Engineer: How does a binder cover exposed leucine, methionine and phenylalanine side chains while satisfying the acidic and polar groups beside them? That is the problem at this site on a PTS EIIA type-1 domain-containing protein from Halolactibacillus.

The target is: MISKLFKKENRVIKIKSPVSGRLISIEDVGDKTFASKALGEGVAIIPSKGSVRAPFSGKVLMVANTKHAIGLESEDGIQVIIHIGIDTVKREGEGFNVELKEGVEHVDEGDLLVTFDNETMVKEGVDTTVLLIVTETNGHTLSKILSQGMVEEGESDVSEFIRKKV

The starting nanobody is: QVQLVESGGGLVQPGGSLRLSCAASGFTVSKAFMYWVRQAPGKGPEWLSHMSPSGSSIKYTDSVKGRFTISRDNAKNTLYLQMNSLKPDDTAVYYCVALLVQVDFRLYWGQGTQVTVSS

Predicted complex (target, then binder):
Amino acid sequence: MISKLFKKENRVIKIKSPVSGRLISIEDVGDKTFASKALGEGVAIIPSKGSVRAPFSGKVLMVANTKHAIGLESEDGIQVIIHIGIDTVKREGEGFNVELKEGVEHVDEGDLLVTFDNETMVKEGVDTTVLLIVTETNGHTLSKILSQGMVEEGESDVSEFIRKKV
Amino acid sequence: QVQLVESGGGLVQPGGSLRLSCAASGFTVSKAFMYWVRQAPGKGPEWLSHMSPSGSSIKYTDSVKGRFTISRDNAKNTLYLQMNSLKPDDTAVYYCVALLVQVDFRLYWGQGTQVTVSS
């Protein structure tokens, strides 16, 4: 039947880059917790500009009071944390703006989440490397994760999963 | 100072139940990702379940899904794990773990509580 054909969906789940910039290996990040993958597999991006976008459509799990980190869950149940910079919790929100309206619980892929003063922070000696950490796979199988190349926010794929069977 | 103290472990027969508690201090459980992790002798840690800060997302690994239930009491600043239909393979030290996303983005571990499932 036609409905079964339309339900034979793409088995690949794609995760977009949250920022534009240059990918590096997460193991090269200057923070032992992230570099050890203690929080999960992930990508690290040296940002070229200070706009952070939703890597998928889904729900907002948290926005840090200090605005440097955002937790999201995709429609497939995959959870990520986007962490902006290294040791940036210590800035206590300085140079960050949350672009989500207060109380928003859902985002669409590509929605602007947070902006940050990348150029200023770099001049101050801040490591602004952005981390997208997969903290929950929801049983999907990680099949691809990038560690090099240039990416564009909300457009470039940085990770792929093979959808679990229902 | 951040502290997590697990309790409620013990010896139980196969098919039995236990409820673990994790009393937290130095932070608010509803502002952290809260986890239950177990480690059996000679094995690596197994991340069993977690709850998002808002409580809007709860996840379980397949090995415990349907048998274990994570919950919390915000007024008591305490996380719980209700463990039903226990099997010998559930024998392990059980840890409460917190990811303090609003403080330093570090994982904090309790000292653990032993659960032994044996005839």
């Amino acid at each position: 039947m036609i409905s079964k054909l339309f339900k034979k969906e793409n088995r690949v789940i794609k995760i977009k880059s949250p920022v534009s910039g240059r990918l590096i290996s997460i193991e090269d990040v200057g923070d032992k917790t992230f570099a050890s993958k203690a929080l999960g597999e992930g990508v690290a991006i040296i940002p070229s500009k200070g706009s952070v976008r939703a890597p998928f459509s889904g729900k907002v799990l948290m926005v840090a009071n200090t605005k440097h980190a955002i937790g999201l869950e995709s429609e497939d149940g995959i959870q990520v944390i986007i962490h902006i910079g290294i040791d940036t919790v210590k800035r206590e929100g300085e140079g960050f703006n949350v672009e989500l309206k207060e109380g928003v619980e859902h985002v669409d892929e590509g929605d602007l989440l947070v902006t940050f003063d990348n150029e200023t922070m770099v001049k101050e000696g801040v490591d602004t490397t952005v981390l997208l950490i997969v903290t929950e796979t929801n049983g999907h199988t990680l099949s691809k994760i990038l560690s090099q190349g240039m990416v564009e926010e909300g457009e470039s794929d940085v990770s792929e999963f093979i959808r679990k069977k229902v | 100072q951040v502290q997590l103290v697990e309790s409620g472990g013990g010896l139980v027969q196969p098919g039995g139940s236990l409820r673990l508690s994790c009393a937290a201090s130095g932070f608010t459980v509803s502002k952290a990702f809260m986890y239950w992790v177990r480690q059996a002798p000679g094995k690596g840690p197994e991340w069993l379940s977690h709850m998002s800060p808002s409580g809007s997302s709860i996840k379980y690994t397949d090995s415990v899904k349907g048998r274990f239930t994570i919950s919390r009491d915000n007024a008591k600043n305490t996380l719980y794990l209700q463990m039903n239909s226990l099997k010998p393979d559930d024998t392990a030290v059980y840890y409460c773990v917190a990811l303090l996303v609003q403080v330093d983005f570090r994982l904090y571990w309790g000292q653990g509580t032993q659960v032994t499932v044996s005839s």

Analyst: All structures and outcomes here are computed predictions, not measurements. Numbering is sequential along each chain rather than by an antibody scheme, and residues are the binder's unless I assign them to the target.

Engineer: With S57->T/L100->D/V101->I/V103->Y, would the complex be more or less stable?

Analyst: Far less stable, by prediction. In CDR2, S57 hydrogen-bonds to target E73 and Q79, while V101 in CDR3 rests on target M62. L100 and V103 make little contact. The candidate has no reliable placement, so the cause is unresolved.

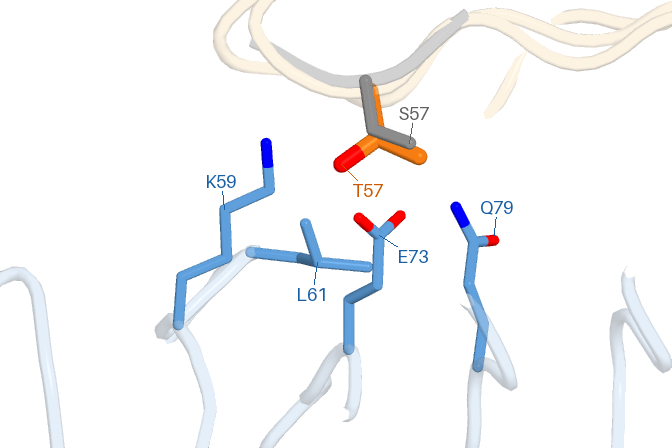
S57->T overlaid on the earlier pose near target E73 and Q79, with the old side chain gray, the new orange and target residues blue. The close-ups each come from a single predicted structure, whose polar contacts are dashed; the text follows the consensus of the predictions, so the two can differ.

Engineer: Would S57->D be a gain or a loss for binding?

Analyst: A large predicted loss, with no dependable pose. Aspartate would replace a hydroxyl donor with a negative charge beside target E73, so repulsion plausibly contributes.

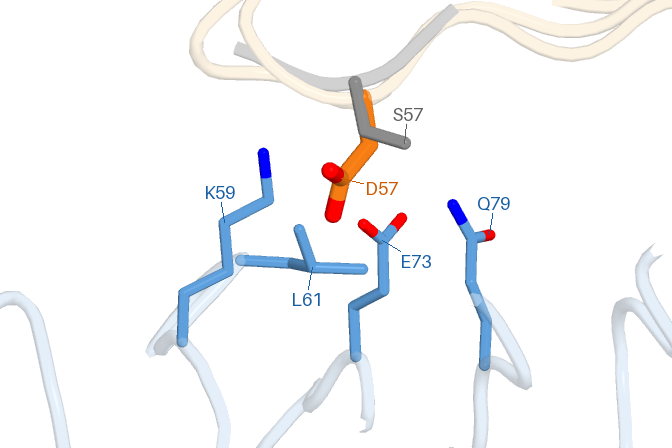
S57->D overlaid on the earlier pose, near target E73 and Q79.

Engineer: Does S54->D/K59->Y/V101->L/F105->H hurt binding?

Analyst: Yes, predicted binding suffers badly, and the docking becomes uncertain. Binder K59 forms a salt bridge with target E73, which tyrosine cannot keep. F105 nestles among target F34, L39, A69, I81 and H83, a mostly nonpolar patch that may suit histidine poorly. No substitution is isolated here.

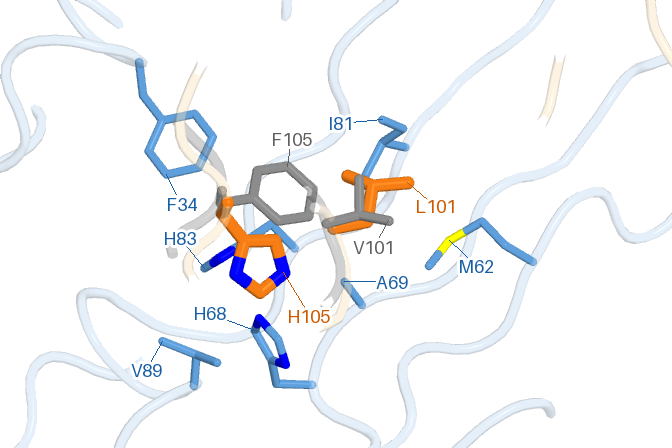
F105->H/V101->L overlaid on the earlier pose, near target F34, M62 and H83.

Engineer: What happens if we go with S57->H/V103->I/F105->Y?

Analyst: Modelled binding gets much weaker, and no clear arrangement emerges. Histidine may crowd the serine's polar partners, or tyrosine may bury its hydroxyl in the patch that F105 covers.

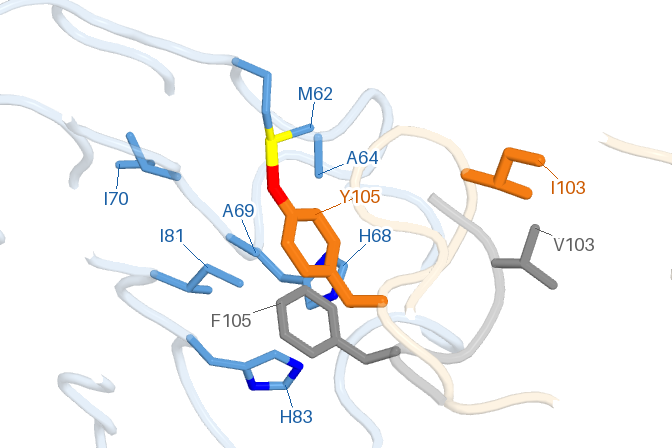
F105->Y/V103->I with target A69, I81 and H83.

Engineer: If S57->Y went in alone, would the complex be more or less stable?

Analyst: Much less stable in the prediction, with no trustworthy pose. Tyrosine keeps a hydroxyl but holds it much farther out, suggesting that bonding to target E73 and Q79 depends on serine's short reach.

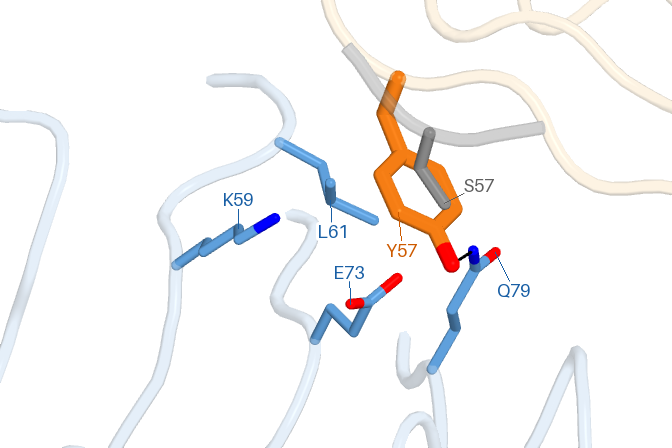
S57->Y with target L61, E73 and Q79.

Engineer: Would S52->V/S54->L/F105->L/R106->Y be a gain or a loss?

Analyst: A predicted gain, and this becomes the best design so far. V52 lies against target L61 as serine did, perhaps a better nonpolar match, while position 54 still only grazes it. L105 keeps just target L39 and H83. Y106 gives up arginine's salt bridge to target D31 and hydrogen bond to target T33. Elsewhere, V101 gains a backbone hydrogen bond to target H68, and Q102 loses its bond to the side chain of target N65. With so much lost, the contacts don't readily explain the gain.

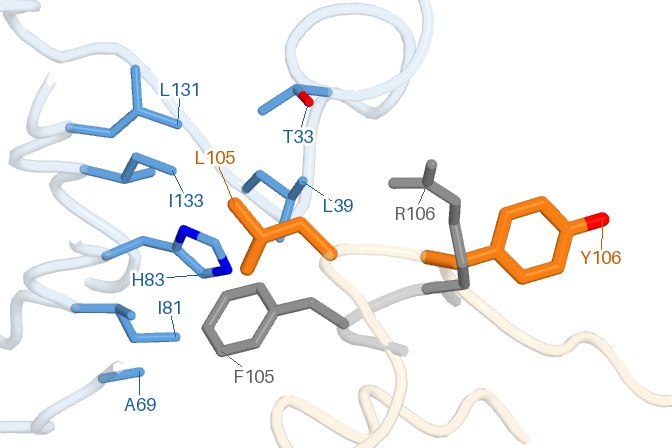
F105->L/R106->Y with target T33, L39 and H83.

Engineer: Building on that design, does V52->G hurt?

Analyst: Yes, computed binding drops sharply, leaving the pose uncertain. Glycine removes the side chain touching target L61 and may loosen CDR2.

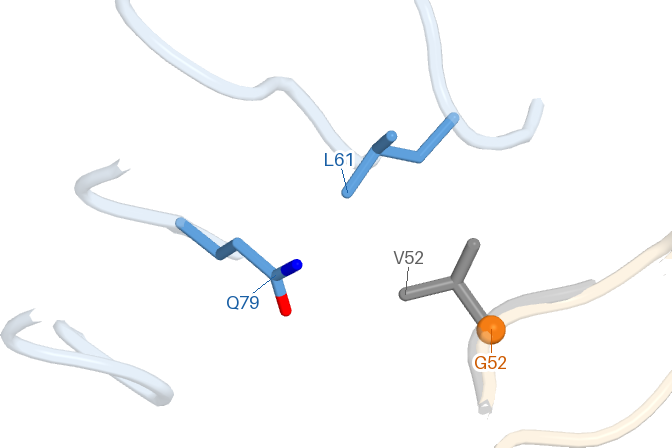
V52->G overlaid on the earlier pose, near target L61 and Q79.

Engineer: What happens with P53->A/L54->N/S57->V/L99->F?

Analyst: Binding is expected to weaken greatly. P53 sits against target M62 and L99 against target L39, so both contacts are resized, while valine cannot make S57's hydrogen bonds. Without a credible pose, these effects stay entangled.

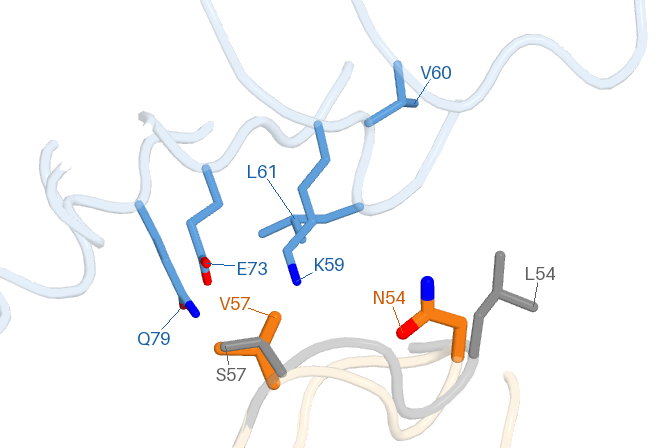
S57->V/L54->N overlaid on the earlier pose, near target L61, E73 and Q79.

Engineer: Would S56->R/Q102->L/L105->P/L107->P make the complex more or less stable?

Analyst: Far less stable, as modelled, with no settled docking. S56 bonds through its backbone to target K59, and L107 touches target A38. Leucine cannot reproduce Q102's side-chain hydrogen bonding, and the prolines could distort CDR3.

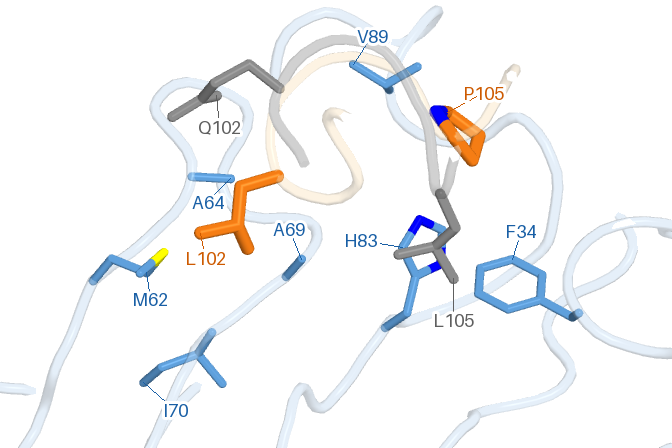
Q102->L/L105->P with target F34, A64 and H83.

Engineer: Is F33->M a gain or a loss?

Analyst: A heavy predicted loss, without a reliable pose. F33 in CDR1 now lies across target M62 and I81. Methionine is also nonpolar, so the ring's flat, rigid shape probably matters.

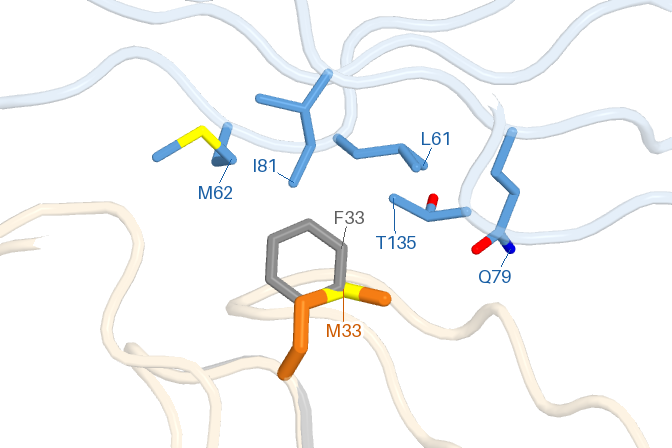
F33->M overlaid on the earlier pose, near target M62 and I81.

Engineer: Does S57->T/V101->F/Q102->R/L105->F hurt binding?

Analyst: Yes, severely in the prediction, and the placement is unclear. Phenylalanine at 105 fits in the starting design, so suspicion falls more on added bulk near target M62 and N65, or threonine's methyl beside target E73.

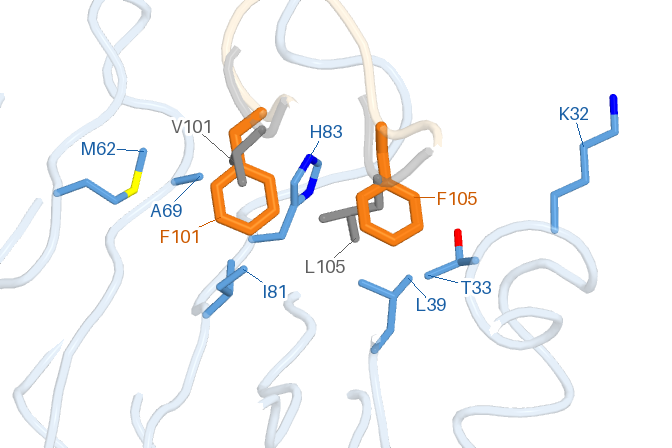
L105->F/V101->F overlaid on the earlier pose, near target L39, M62 and H83.

Engineer: What happens to binding with L54->V/S57->N/L105->I?

Analyst: It is predicted to get much weaker, with no convincing pose. L54 makes little contact, and L105 leans on target L39 and H83. Asparagine may be too long to copy S57's bonds, though this candidate doesn't isolate that.

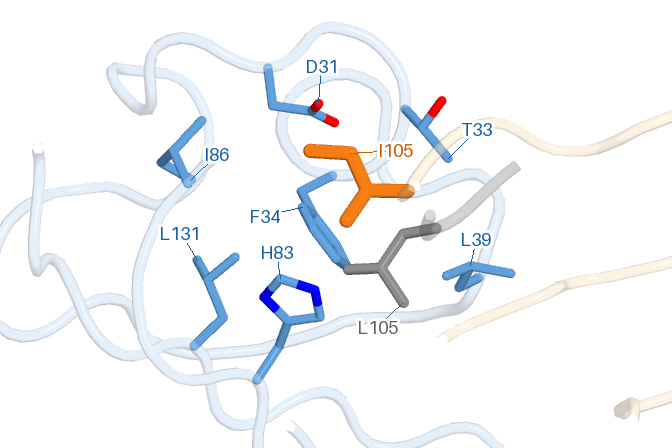
L105->I with target F34, L39 and H83.

Engineer: With F33->I/H50->R/K59->Y, is the complex more or less stable?

Analyst: Far less stable by prediction, and the binder sits differently. H50 originally hydrogen-bonds to target Q79 and, like binder K59, touches target E136. Now R50 bonds to the backbone of target K37 and A38, I33 meets target T135, and Y59 merely brushes target S36. These contacts apparently cannot replace the old packing and salt bridge.

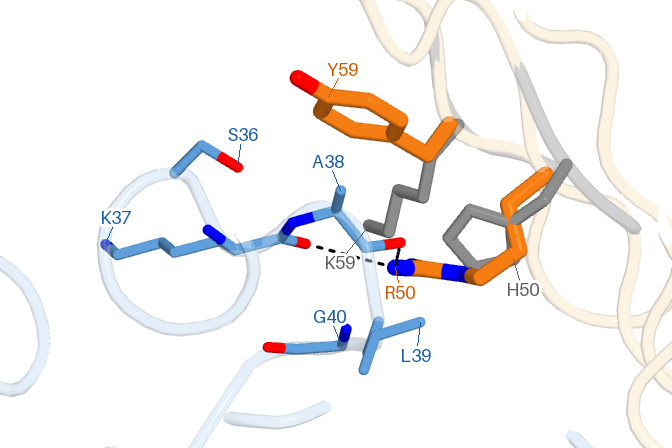
H50->R/K59->Y near target S36, K37 and A38, with the old binder overlaid on the new pose.

Engineer: Would Q102->I be a gain or a loss?

Analyst: A large computed loss, with the docking in doubt. Q102 lies along target A64 and N65 and hydrogen-bonds to the latter's backbone. That loop seems to favor a slender side chain with an amide tip.

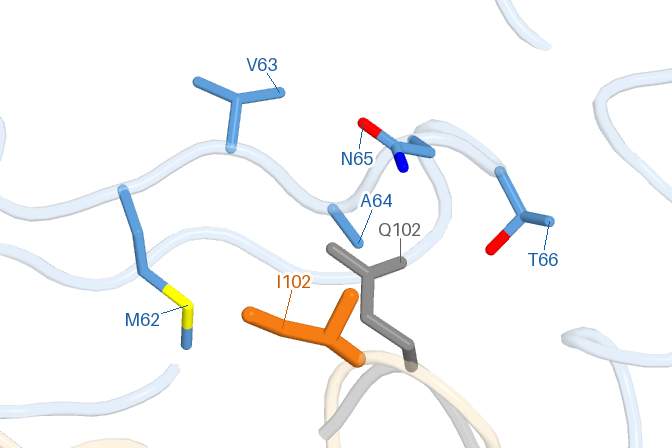
Q102->I with target A64, N65 and T66.

Engineer: Does V52->N/S57->T/Q102->G/L105->F hurt?

Analyst: Yes, modelled binding falls steeply, and no firm pose results. Glycine deletes Q102's amide, asparagine brings polarity against target L61, and threonine adds a branch at 57. Any could contribute.

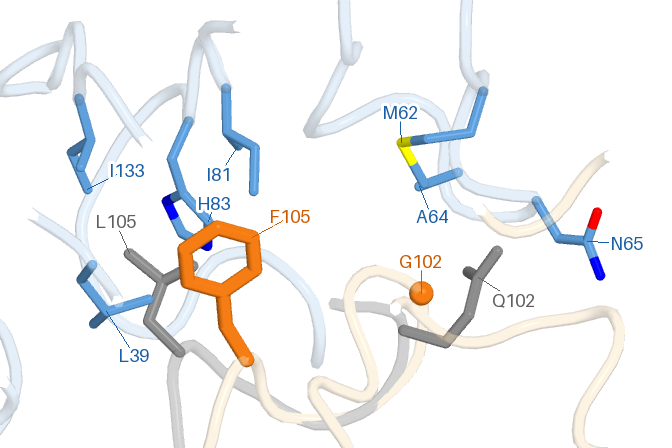
L105->F/Q102->G overlaid on the earlier pose, near target L39, N65 and H83.

Engineer: What happens if we go with D104->E?

Analyst: Nothing really; predicted binding is roughly unchanged, so D104 stays. Aspartate sits near the like charge of target D87. Glutamate adds contact with target V89 but also approaches target D31, so packing and repulsion may cancel.

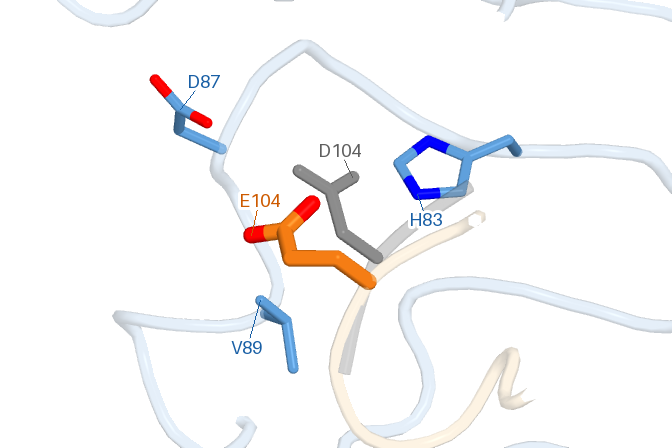
D104->E with target H83, D87 and V89.

Engineer: If L54->S went in, would the complex be more or less stable?

Analyst: More stable, as predicted, making this the best design so far. Leucine only skims target L61, whereas the restored serine settles against it with a backbone-to-backbone hydrogen bond. A small side chain probably lets the loop approach. D104 also gains a hydrogen bond to target H83 and contact with target V89, while V101 loses its bond to target H68.

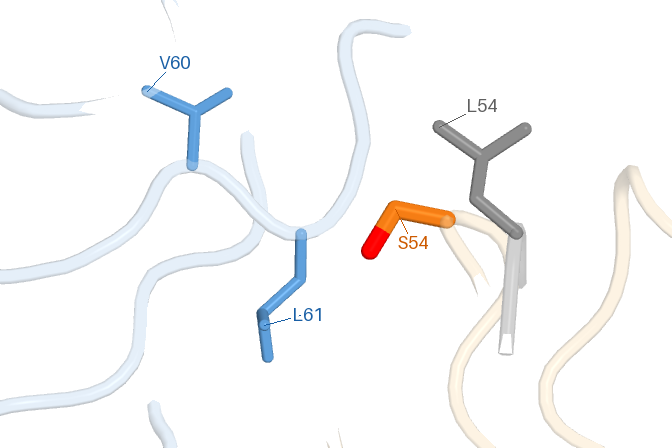
L54->S with target V60 and L61.

Engineer: From there, would L100->D/V103->I/L105->I be a gain or a loss?

Analyst: A predicted gain, and all three are kept. Positions 100 and 103 make no lasting contact before or after. L105, by now touching target F34, L39, I81 and H83, gives way to an isoleucine against target T33 and F34. V101 regains its bond to target H68 and meets target A69, and Q102 bonds to the backbone of target N65. D104 loses its bond to target H83 but escapes the charges of target D31 and D87. CDR3 may be seated better, though no single substitution earns the credit.

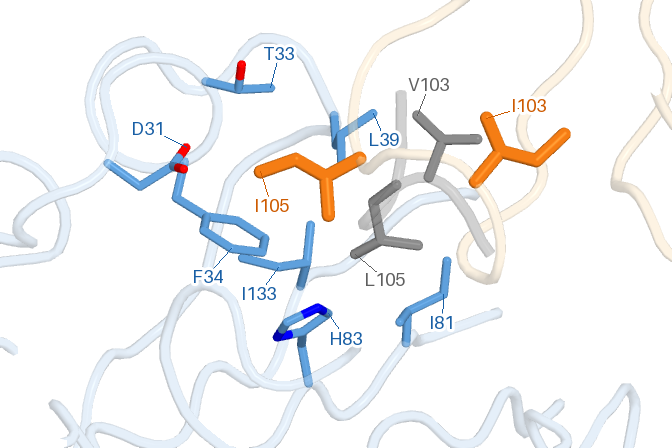
L105->I/V103->I with target T33, F34 and L39.

Engineer: Which design is best overall?

Analyst: That candidate, predicted to bind far better than the start, with a confidently modelled interface. It carries S52->V/L100->D/V103->I/F105->I/R106->Y and reads: QVQLVESGGGLVQPGGSLRLSCAASGFTVSKAFMYWVRQAPGKGPEWLSHMVPSGSSIKYTDSVKGRFTISRDNAKNTLYLQMNSLKPDDTAVYYCVALDVQIDIYLYWGQGTQVTVSS

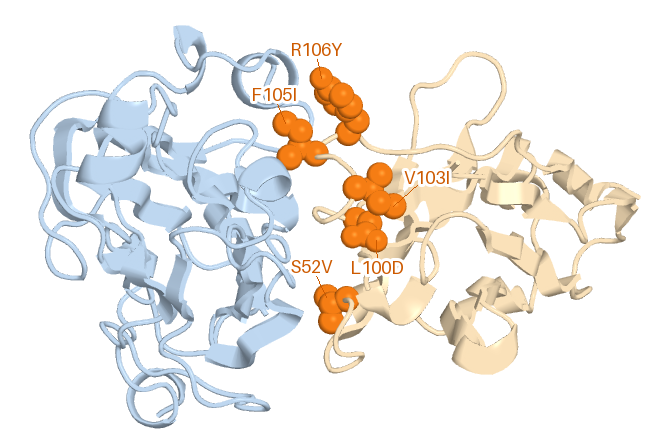
The final complex, with the target pale blue, the binder pale orange and side chains that differ from the start as orange spheres.

Engineer: So what does this target want from a binder?

Analyst: The predictions favor nonpolar cover over target L61, M62 and I81, supplied by an aromatic F33 with V52, P53 and V101. L99 and L107 cover target L39, and a hydrophobic residue at 105 meets target F34. Around that, they favor closely fitted polar groups: S57, H50 and binder K59 facing target E73 and Q79, a small S54 beside the backbone of target L61, and Q102's amide at target N65 and T66.

They disfavor replacing the ring at 33, stripping the side chain from 52, or making 102 nonpolar. Every candidate that replaces S57 also fares far worse, although only aspartate and tyrosine appear alone, so the predictions favor keeping that serine.